Mutating a nanobody against an archaeal acylphosphatase

The starting design was a 126-residue nanobody that lay with its CDR3 loop along a strand of its target, the acylphosphatase of Candidatus Altiarchaeales archaeon HGW-Altiarchaeales-1. Nobody measured binding; every structure and outcome described here was computed.

Target sequence: MYKIKIKGIVQGVGFRPFIYRECVKRNLNGYVKNTGEGVEVVIDDDIENFTEILKGEIPPLARIESYEIFDLNETDKFNGFKILESSEGKGISFVPADAL

Starting nanobody sequence: QVQLVESGGGPVEAGGSLRLSCAASGRTDSIKQMAWFRQAPGKEREFLSVLYLSDDSTSIADSVKGRFTMSRDPAKITVYLQMNGLKPEDTAVYYCAAEGRTVRSSRPRASYYDDWGQGTQVTVSS

Predicted structure:
């Protein structure tokens, strides 16, 4: 399971619907939501396939400045991919294994 | 649109040192981070080190911490890997990689980098 925190111009620019469509197309399960700092994505598998989305053609008004990937020691599976409200999908805070 | 050229590889005796260089050219203003990876025969590419161009901070893989150091030329987009205390298991092709976005991870992966050099061979004899 992976949590991805994405920063940049990613709110109000069609970014969450874009992530939803790409994840559904690729059979990635999890969720996307807005946060105070940008967008949070959680997927249960296949981080390589997900990062291809971020390197591809993103919405024209969006801009990805940075992202951080947390490898989670969790084996739970999601049923499909969903767009969540900012307060939904709340879980235990994750600590990055490699802090800079 | 970014070209990377590694140099400084070659044969070395166990316990010896090498300094690898990677010169970037082309659209170097778009680079946010550069990294070193290596690939031993029959293995996947292994992350060694990353340097973030915004603040010159570095991260080093645990497997080489204390022996390898990453740095850059402050005047140009050239990064270095200083390798000390070399062992036969360090024998590999060493690759330079560059990425136009800041990507932080506790488990850095080759797929996070769009631009790659052709590699330089390091061979450590016992």
């Amino acid at each position: 399971m992976y949590k991805i925190k994405i920063k940049g111009i990613v709110q109000g620019v069609g970014f969450r619907p874009f992530i939803y469509r790409e994840c559904v197309k690729r059979n990635l399960n999890g969720y996307v939501k807005n946060t105070g700092e940008g967008v949070e994505v959680v997927i249960d598998d296949d981080i390589e396939n997900f990062t291809e989305i971020l390197k591809g053609e993103i919405p024209p008004l969006a801009r990805i400045e940075s992202y951080e990937i947390f490898d989670l020691n969790e084996t739970d599976k999601f049923n499909g991919f969903k767009i969540l409200e900012s307060s939904e999908g709340k879980g235990i805070s994750f600590v990055p294994a490699d802090a800079l | 649109q970014v070209q990377l050229v590694e140099s400084g590889g070659g044969p070395v005796e166990a316990g010896g040192s090498l300094r690898l260089s990677c010169a970037a050219s082309g659209r170097t203003d778009s680079i946010k981070q550069m990294a070193w990876f290596r690939q031993a025969p029959g293995k996947e590419r292994e992350f060694l080190s990353v340097l973030y161009l915004s603040d010159d901070s570095t991260s080093i893989a645990d497997s080489v911490k204390g022996r390898f150091t990453m740095s850059r030329d402050p005047a140009k987009i050239t990064v270095y890997l200083q390798m000390n205390g070399l062992k036969p298991e360090d024998t590999a092709v060493y690759y330079c990689a560059a990425e136009g976005r800041t990507v932080r991870s506790s488990r850095p992966r080759a797929s996070y980098y769009d631009d790659w050099g052709q590699g330089t061979q390091v061979t450590v004899s016992s």

Residues are numbered sequentially along each chain, not by an antibody scheme. Binder T102 and R104 paired backbone to backbone with the target strand running from I64 to D71. Binder E99, R109, S111, Y112 and D114 met the neighbouring helical surface, which carries target I47, E48, T51 and K55. Each step mutated the best design so far, in CDR3 unless stated otherwise.

The first step was V103A+S105A+S106N+R109Y. V103 had rested on target Y67, both serines had grazed I69 and D71, and R109 had touched I47 and formed salt bridges with E48 and D71. Under these mutations, the predicted interface became far weaker, and no reliable binding position emerged. Lost charge pairing and a smaller side chain at 103 were both plausible causes.

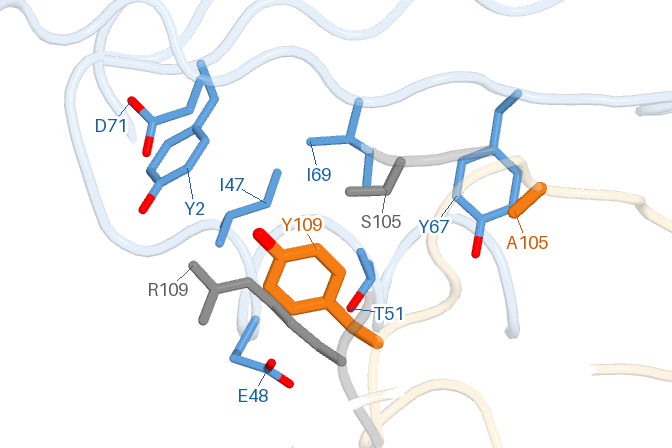
R109Y and S105A near target I47, E48, I69 and D71, with old side chains gray, new ones orange and target residues blue. Each close-up shows one of several predicted models, with close polar atoms joined by dashes; a bond that most other predictions lack is treated as absent in the text.

In E99W+R101Q+D114R, both acids that had paired with target K55 were replaced, as was R101, which had touched I64 and hydrogen-bonded to the L54 backbone. The mutations rendered the modelled binder much less sticky, with no dependable placement. Target K55 would have faced a like charge in place of its acidic partners, which probably contributed.

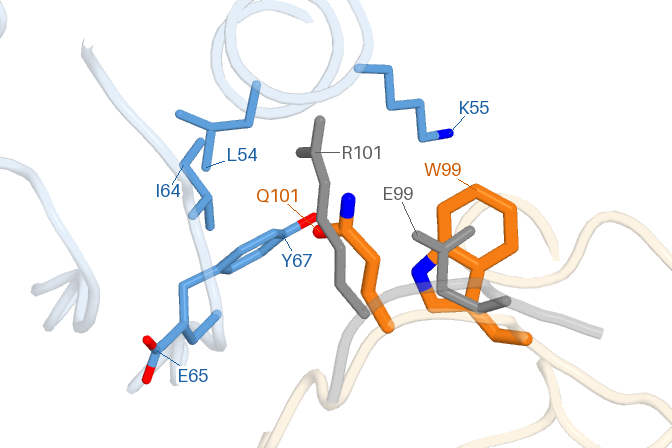
R101Q and E99W near target L54, K55 and I64.

Next, E99D+Y113R shortened an acid paired with target K55 and replaced a tyrosine that had only brushed that lysine. This left the predicted hold far looser than in the best design so far, and the docking uncertain. Aspartate preserved the charge, so suspicion fell on the new arginine near K55, although the two were not separated.

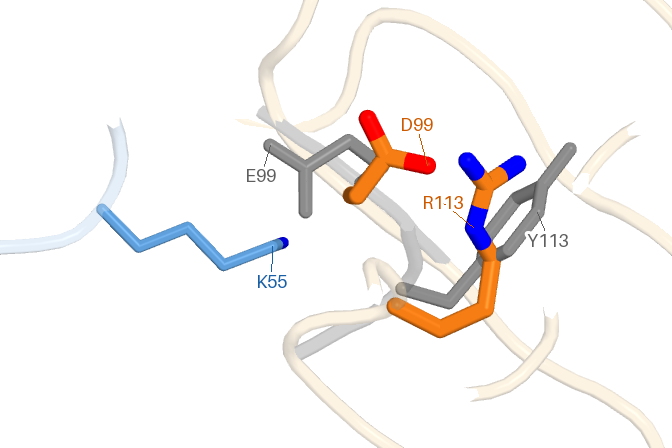
Y113R and E99D beside target K55, with the variant laid onto the earlier pose.

E99W+T102L changed the same acid along with T102, which had lain against target S66 and shared backbone hydrogen bonds with E65 and Y67. With these in place, computed binding fell. The nanobody took a different position, with W99 just reaching target E48 and L102 just reaching I69. Losing the salt bridge may have helped dislodge the strand pairing.

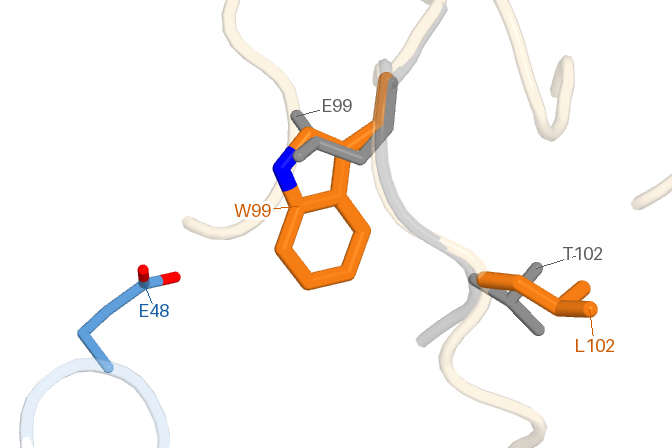
T102L and E99W with target E48, the old binder laid onto the new pose.

The fifth step was Y52R+R101S+T102V+S105H. Y52, in CDR2, had made no lasting contact; R101 had met target L54 and I64, T102 had paired with the strand, and S105 had skimmed I69 and D71. When these mutations were present, the predicted hold loosened greatly and no arrangement was convincing. Serine may have been too small to cover I64, but any of the changes could have mattered.

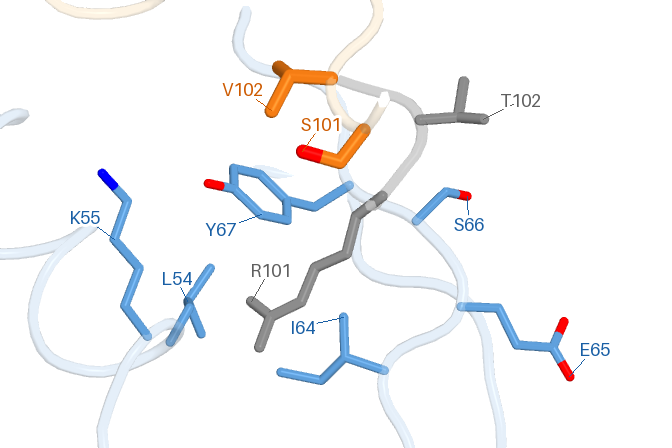
R101S and T102V near target L54, I64, E65 and S66.

T102I+R109N+S111Y+Y112A altered T102, beside target S66, and much of the contact with the helical surface. R109 and S111 had bonded to target E48, and Y112 had covered T51 and I69 while making a backbone hydrogen bond to K55. Relative to the best design so far, the predicted association weakened sharply, leaving no credible complex. Removing the partners of E48 and the ring at 112 together was probably costly.

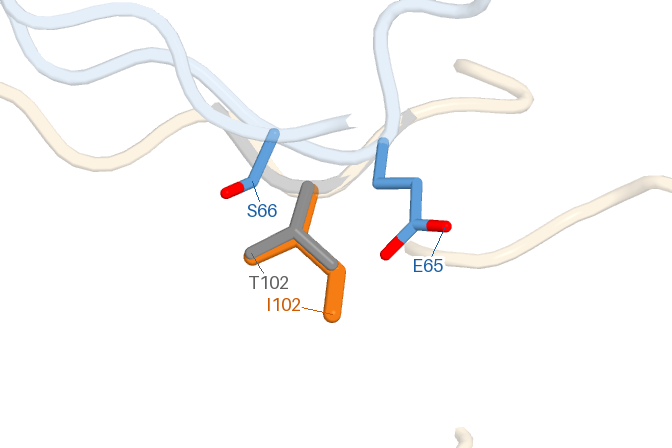
T102I beside target E65 and S66.

V103W+R104W+S111Y put large rings in place of V103, on target Y67, and S111, bonded to E48. It also replaced R104, which had lain along target E68 and paired with the backbone of Y67 and I69. Under this set, the computed interface became much weaker and could not be placed reliably. The rings may have crowded the closely paired strands.

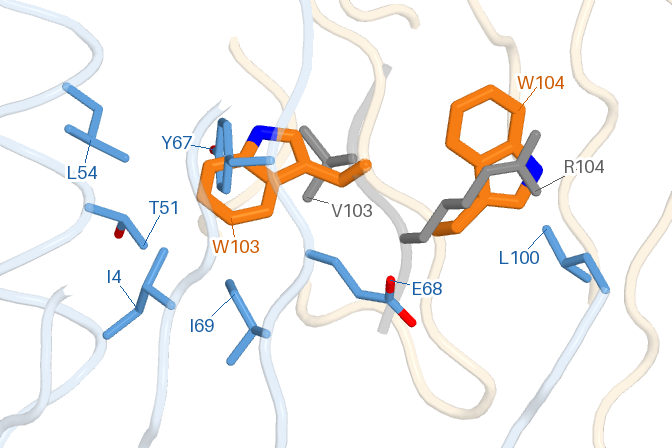
R104W and V103W near target Y67, E68 and I69, with the variant laid onto the earlier pose.

The following step, V103T+S111P+D114S, changed residues that had met target Y67, E48 and K55, respectively. It made the nanobody far less sticky in the prediction, which gave no settled complex. Proline cannot donate a hydrogen bond and serine cannot form a salt bridge, so both charged target residues probably lost a partner.

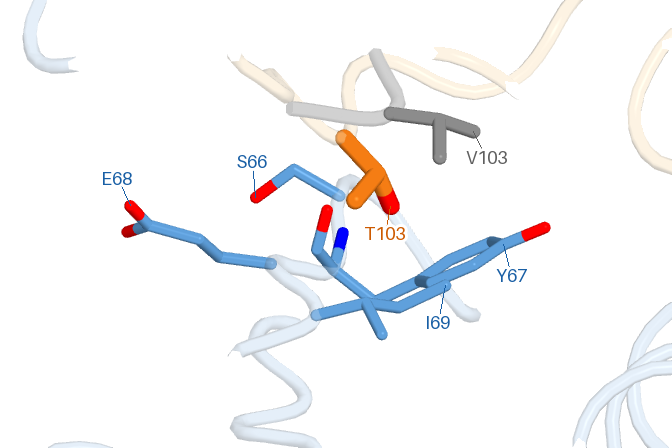
V103T near target S66, Y67 and I69, with the variant laid onto the earlier pose.

R104Q+S111D replaced the arginine alongside target E68 and the serine bonded to E48. The pair left the expected hold much looser, with the binding position unresolved. Removing a positive charge and adding a negative one likely suited these glutamates poorly.

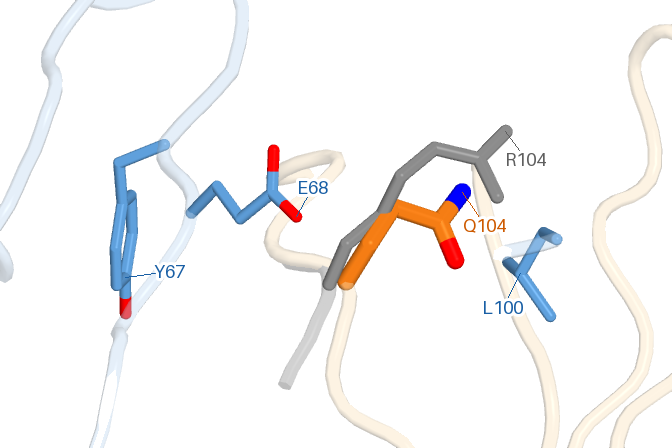
R104Q near target Y67 and E68, with the variant laid onto the earlier pose.

The tenth step was R104F+S106R+S111L+D114E. R104 had paired with the target strand, S106 had skimmed I69 and D71, S111 had bonded to E48, and D114 had paired with K55. With these mutations in place, predicted binding fell steeply and no trustworthy structure resulted. Every change at 111 so far had removed the small hydroxyl side chain, a possible common cause, though never tested alone.

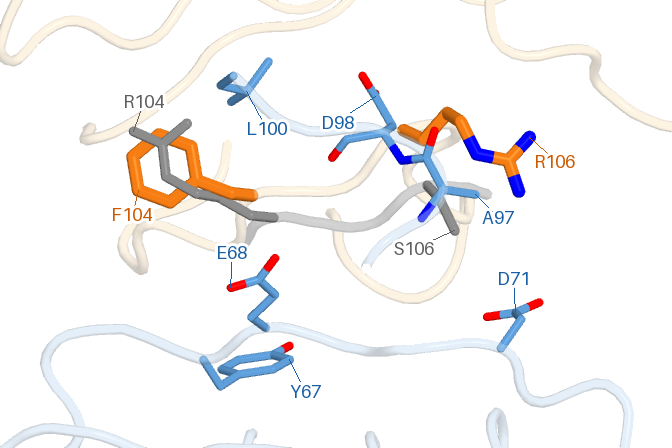
R104F and S106R near target Y67, E68 and D71, with the variant laid onto the earlier pose.

T102S+R107T trimmed the residue against target S66 and shortened the arginine that had touched D71. With both present, the modelled hold loosened greatly, and the docking was again doubtful. Serine favors a strand less than β-branched threonine does, and threonine at 107 offered the aspartate no positive charge; either might have been responsible.

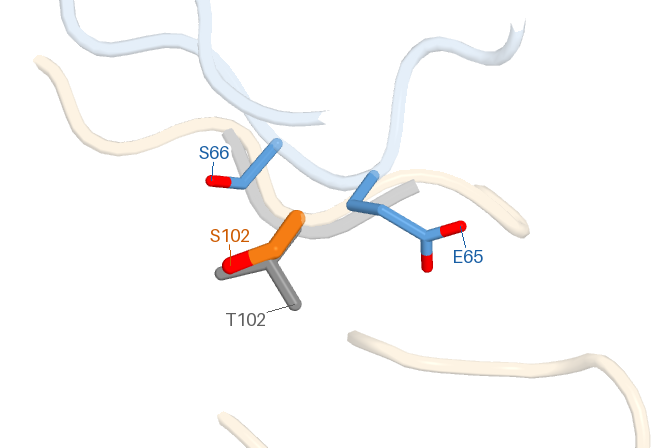
T102S beside target E65 and S66.

T102I+S105A again changed the threonine against target S66, along with the serine that had grazed I69 and D71. Relative to the best design so far, it strengthened the predicted association and was carried forward. I102 kept the strand pairing and the S66 contact, while A105 only brushed I69. Binder S106 gained hydrogen bonds to the backbone of target I69 and D71. Isoleucine, also β-branched, may have steadied the strand. Each mutation had appeared in an earlier losing set, a reminder that a set's result need not describe its members.

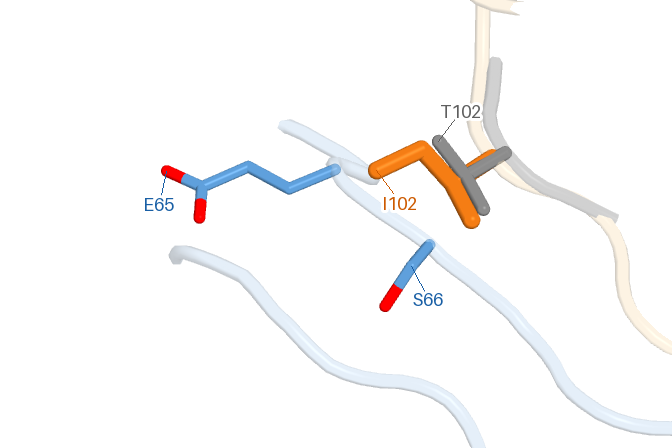
T102I next to target E65 and S66.

On this new background came L53F+R101V+V103I+Y112L. L53, in CDR2, had no regular target contact; R101 had met L54 and I64, V103 had rested on Y67, and Y112 had covered T51 and I69. Under these mutations, the computed interface became stronger, and the variant became the best design so far. V101 lay against target S66 and Y67, I103 stayed on Y67, and L112 kept its predecessor's contacts while regaining the backbone hydrogen bond to K55. F53 remained clear of the target, and binder S106 lost its new bonds. A better nonpolar fit around target Y67 and I69 may have outweighed that loss.

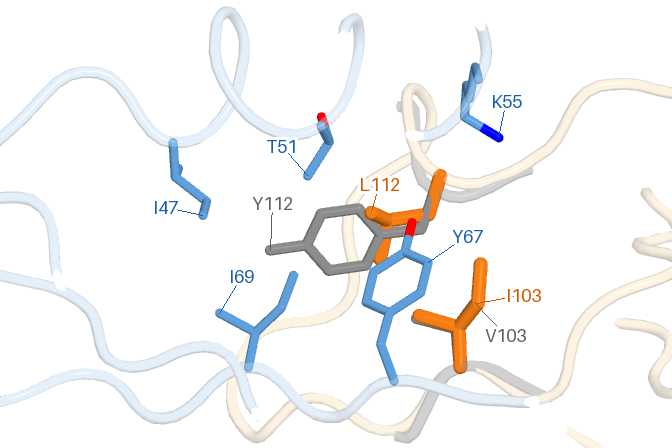
Y112L and V103I near target T51, K55, Y67 and I69.

V101R+I102T+A105S+L112Y restored starting residues where V101, I102 and A105 had lined the target strand and L112 had met T51, I69 and K55. The reversal rendered the binder far less sticky in the model. T102 still paired with the strand and S105 still grazed I69, but R101 traded S66 and Y67 for the L54 backbone, and Y112 lacked the bond to K55. F53 and I103 were apparently insufficient to sustain the gains without the reverted group.

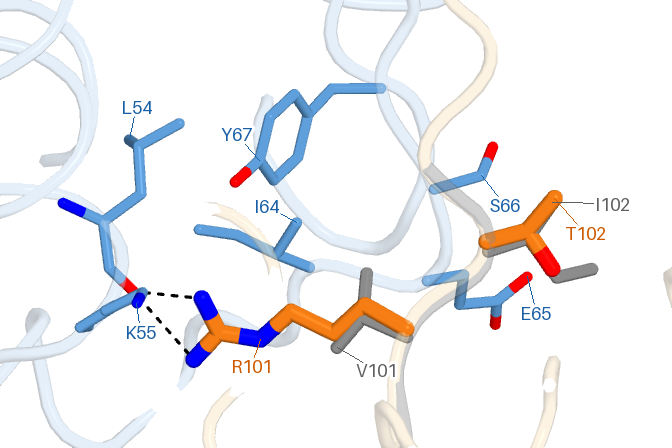
V101R and I102T near target L54, E65, S66 and Y67.

Next was I102L+S106N+L112R+D114R. I102 had paired with the target strand, S106 had sat near I69 and D71, L112 had covered T51 and I69, and D114 had paired with K55. These changes left the predicted hold far looser, with no reliable placement. The arginines probably clashed in charge with target K55, and leucine lacked the β-branch at 102.

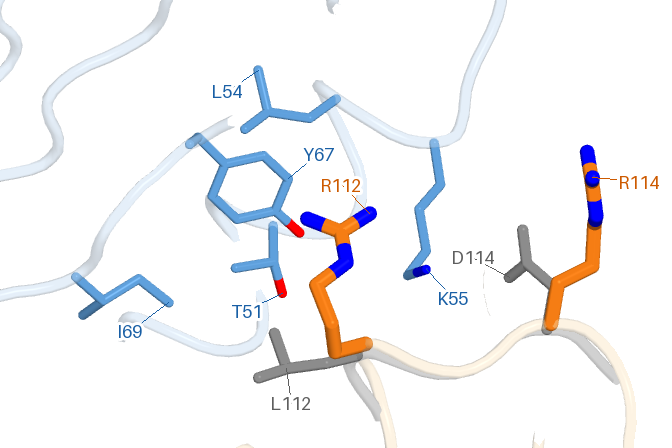
L112R and D114R near target T51, K55 and I69, with the variant laid onto the earlier pose.

Q33I+E99D+L112F changed a CDR1 residue with no persistent contact, an acid paired with target K55, and the leucine over T51 and I69. With these in place, predicted binding rose, and all three were kept. I33 stayed off the target, D99 retained the salt bridge, and F112 added target I47 to the contacts leucine had made. Binder R109 gave up its salt bridge to D71 but hydrogen-bonded to target Y2, and both it and S111 settled against E48. The phenyl ring may have filled the nonpolar patch more fully. That E99D was tolerated here also pointed to Y113R in the third step, although the background differed.

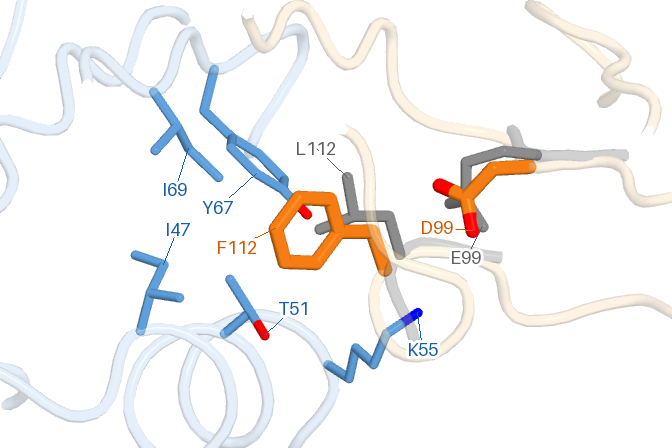
L112F and E99D near target I47, T51, K55 and I69.

V101I+R109F+S111T+Y113G followed. V101 had covered target I64, S66 and Y67, R109 had bonded to Y2 and E48, S111 had also bonded to E48, and Y113 had brushed K55. Once these mutations were present, the expected hold loosened markedly and the complex became uncertain. Phenylalanine could not replace the polar bonds of R109, and glycine may have made the loop too flexible.

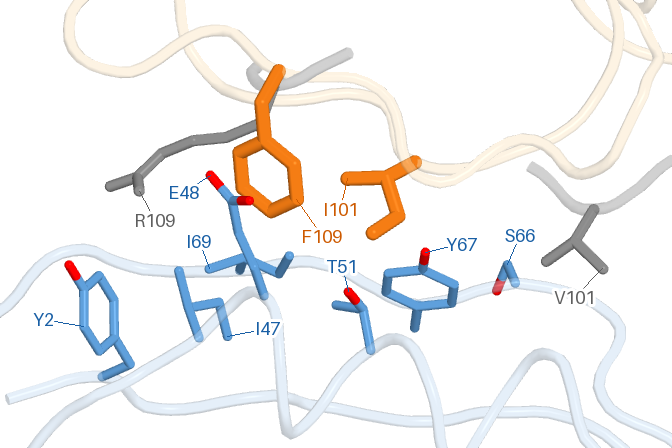
V101I and R109F near target Y2, E48, S66 and Y67, with the variant laid onto the earlier pose.

V101F+R109T+D114E enlarged the valine on target I64, S66 and Y67, removed the arginine bonded to Y2 and E48, and lengthened an acid paired with K55. Compared with the best design so far, it greatly weakened the modelled association, and no dependable structure emerged. Every variant lacking R109 had fared badly, suggesting that its charge mattered, though other mutations always accompanied its loss.

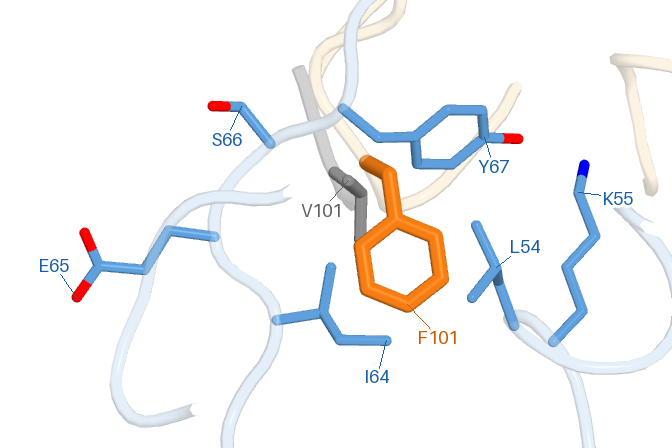
V101F near target I64, S66 and Y67.

R104F+S106T replaced the arginine along target E68 and the serine that had lightly touched I69 and D71. Under this pair, the predicted interface became weaker. F104 kept the backbone pairing and the E68 contact, and T106 touched as lightly as serine, but binder R107 lost a salt bridge with target D71. That loss, and the removal of positive charge beside E68, may explain the decline.

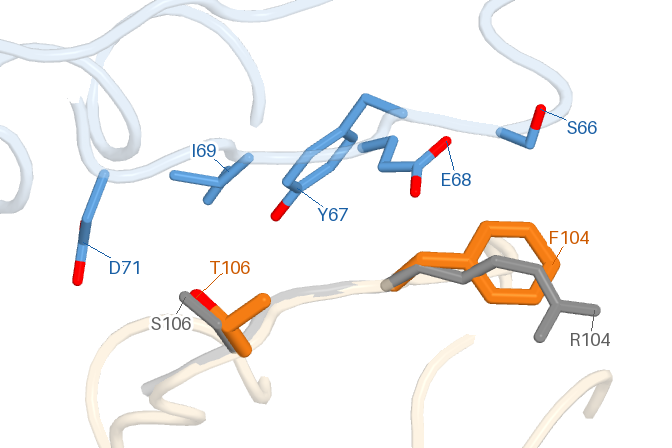
R104F and S106T near target Y67, E68, I69 and D71.

The best design overall came from the sixteenth step and carried Q33I+L53F+E99D+R101V+T102I+V103I+S105A+Y112F. It was predicted to bind far better than the starting nanobody, with a confidently modelled interface.

Final nanobody sequence: QVQLVESGGGPVEAGGSLRLSCAASGRTDSIKIMAWFRQAPGKEREFLSVLYFSDDSTSIADSVKGRFTMSRDPAKITVYLQMNGLKPEDTAVYYCAADGVIIRASRPRASFYDDWGQGTQVTVSS

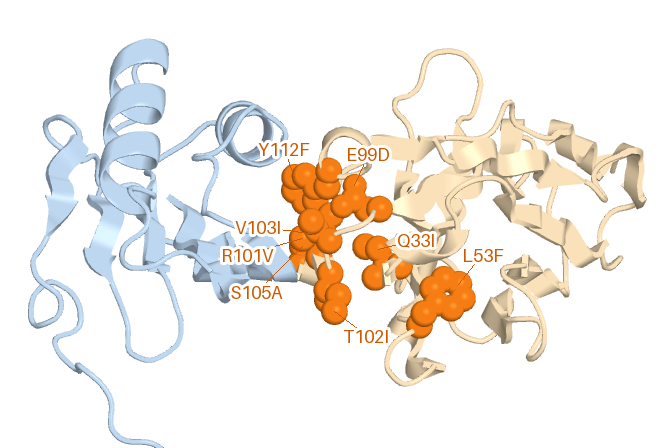
The whole final complex, with the target pale blue, the binder pale orange and side chains that differ from the start as orange spheres.

For this target, the predictions favored a CDR3 whose residues 102 and 104 paired with the backbone of target E65, Y67 and I69. They favored β-branched nonpolar side chains at binder 101 to 103, over target I64, S66 and Y67, and phenylalanine at 112, over I47, T51 and I69. Around this core, the preferred design matched the target's charges: aspartates at binder 99 and 114 for K55, arginines at 104, 107 and 109 for E68, D71 and E48, and a small serine at 111 to hydrogen-bond to E48.

The predictions disfavored sets that brought positive charge near target K55, removed those arginines or S111, put large rings at binder 101, 103 or 104, or placed leucine or serine at 102. Because no mutation was tested alone, these preferences remained inferences from combinations.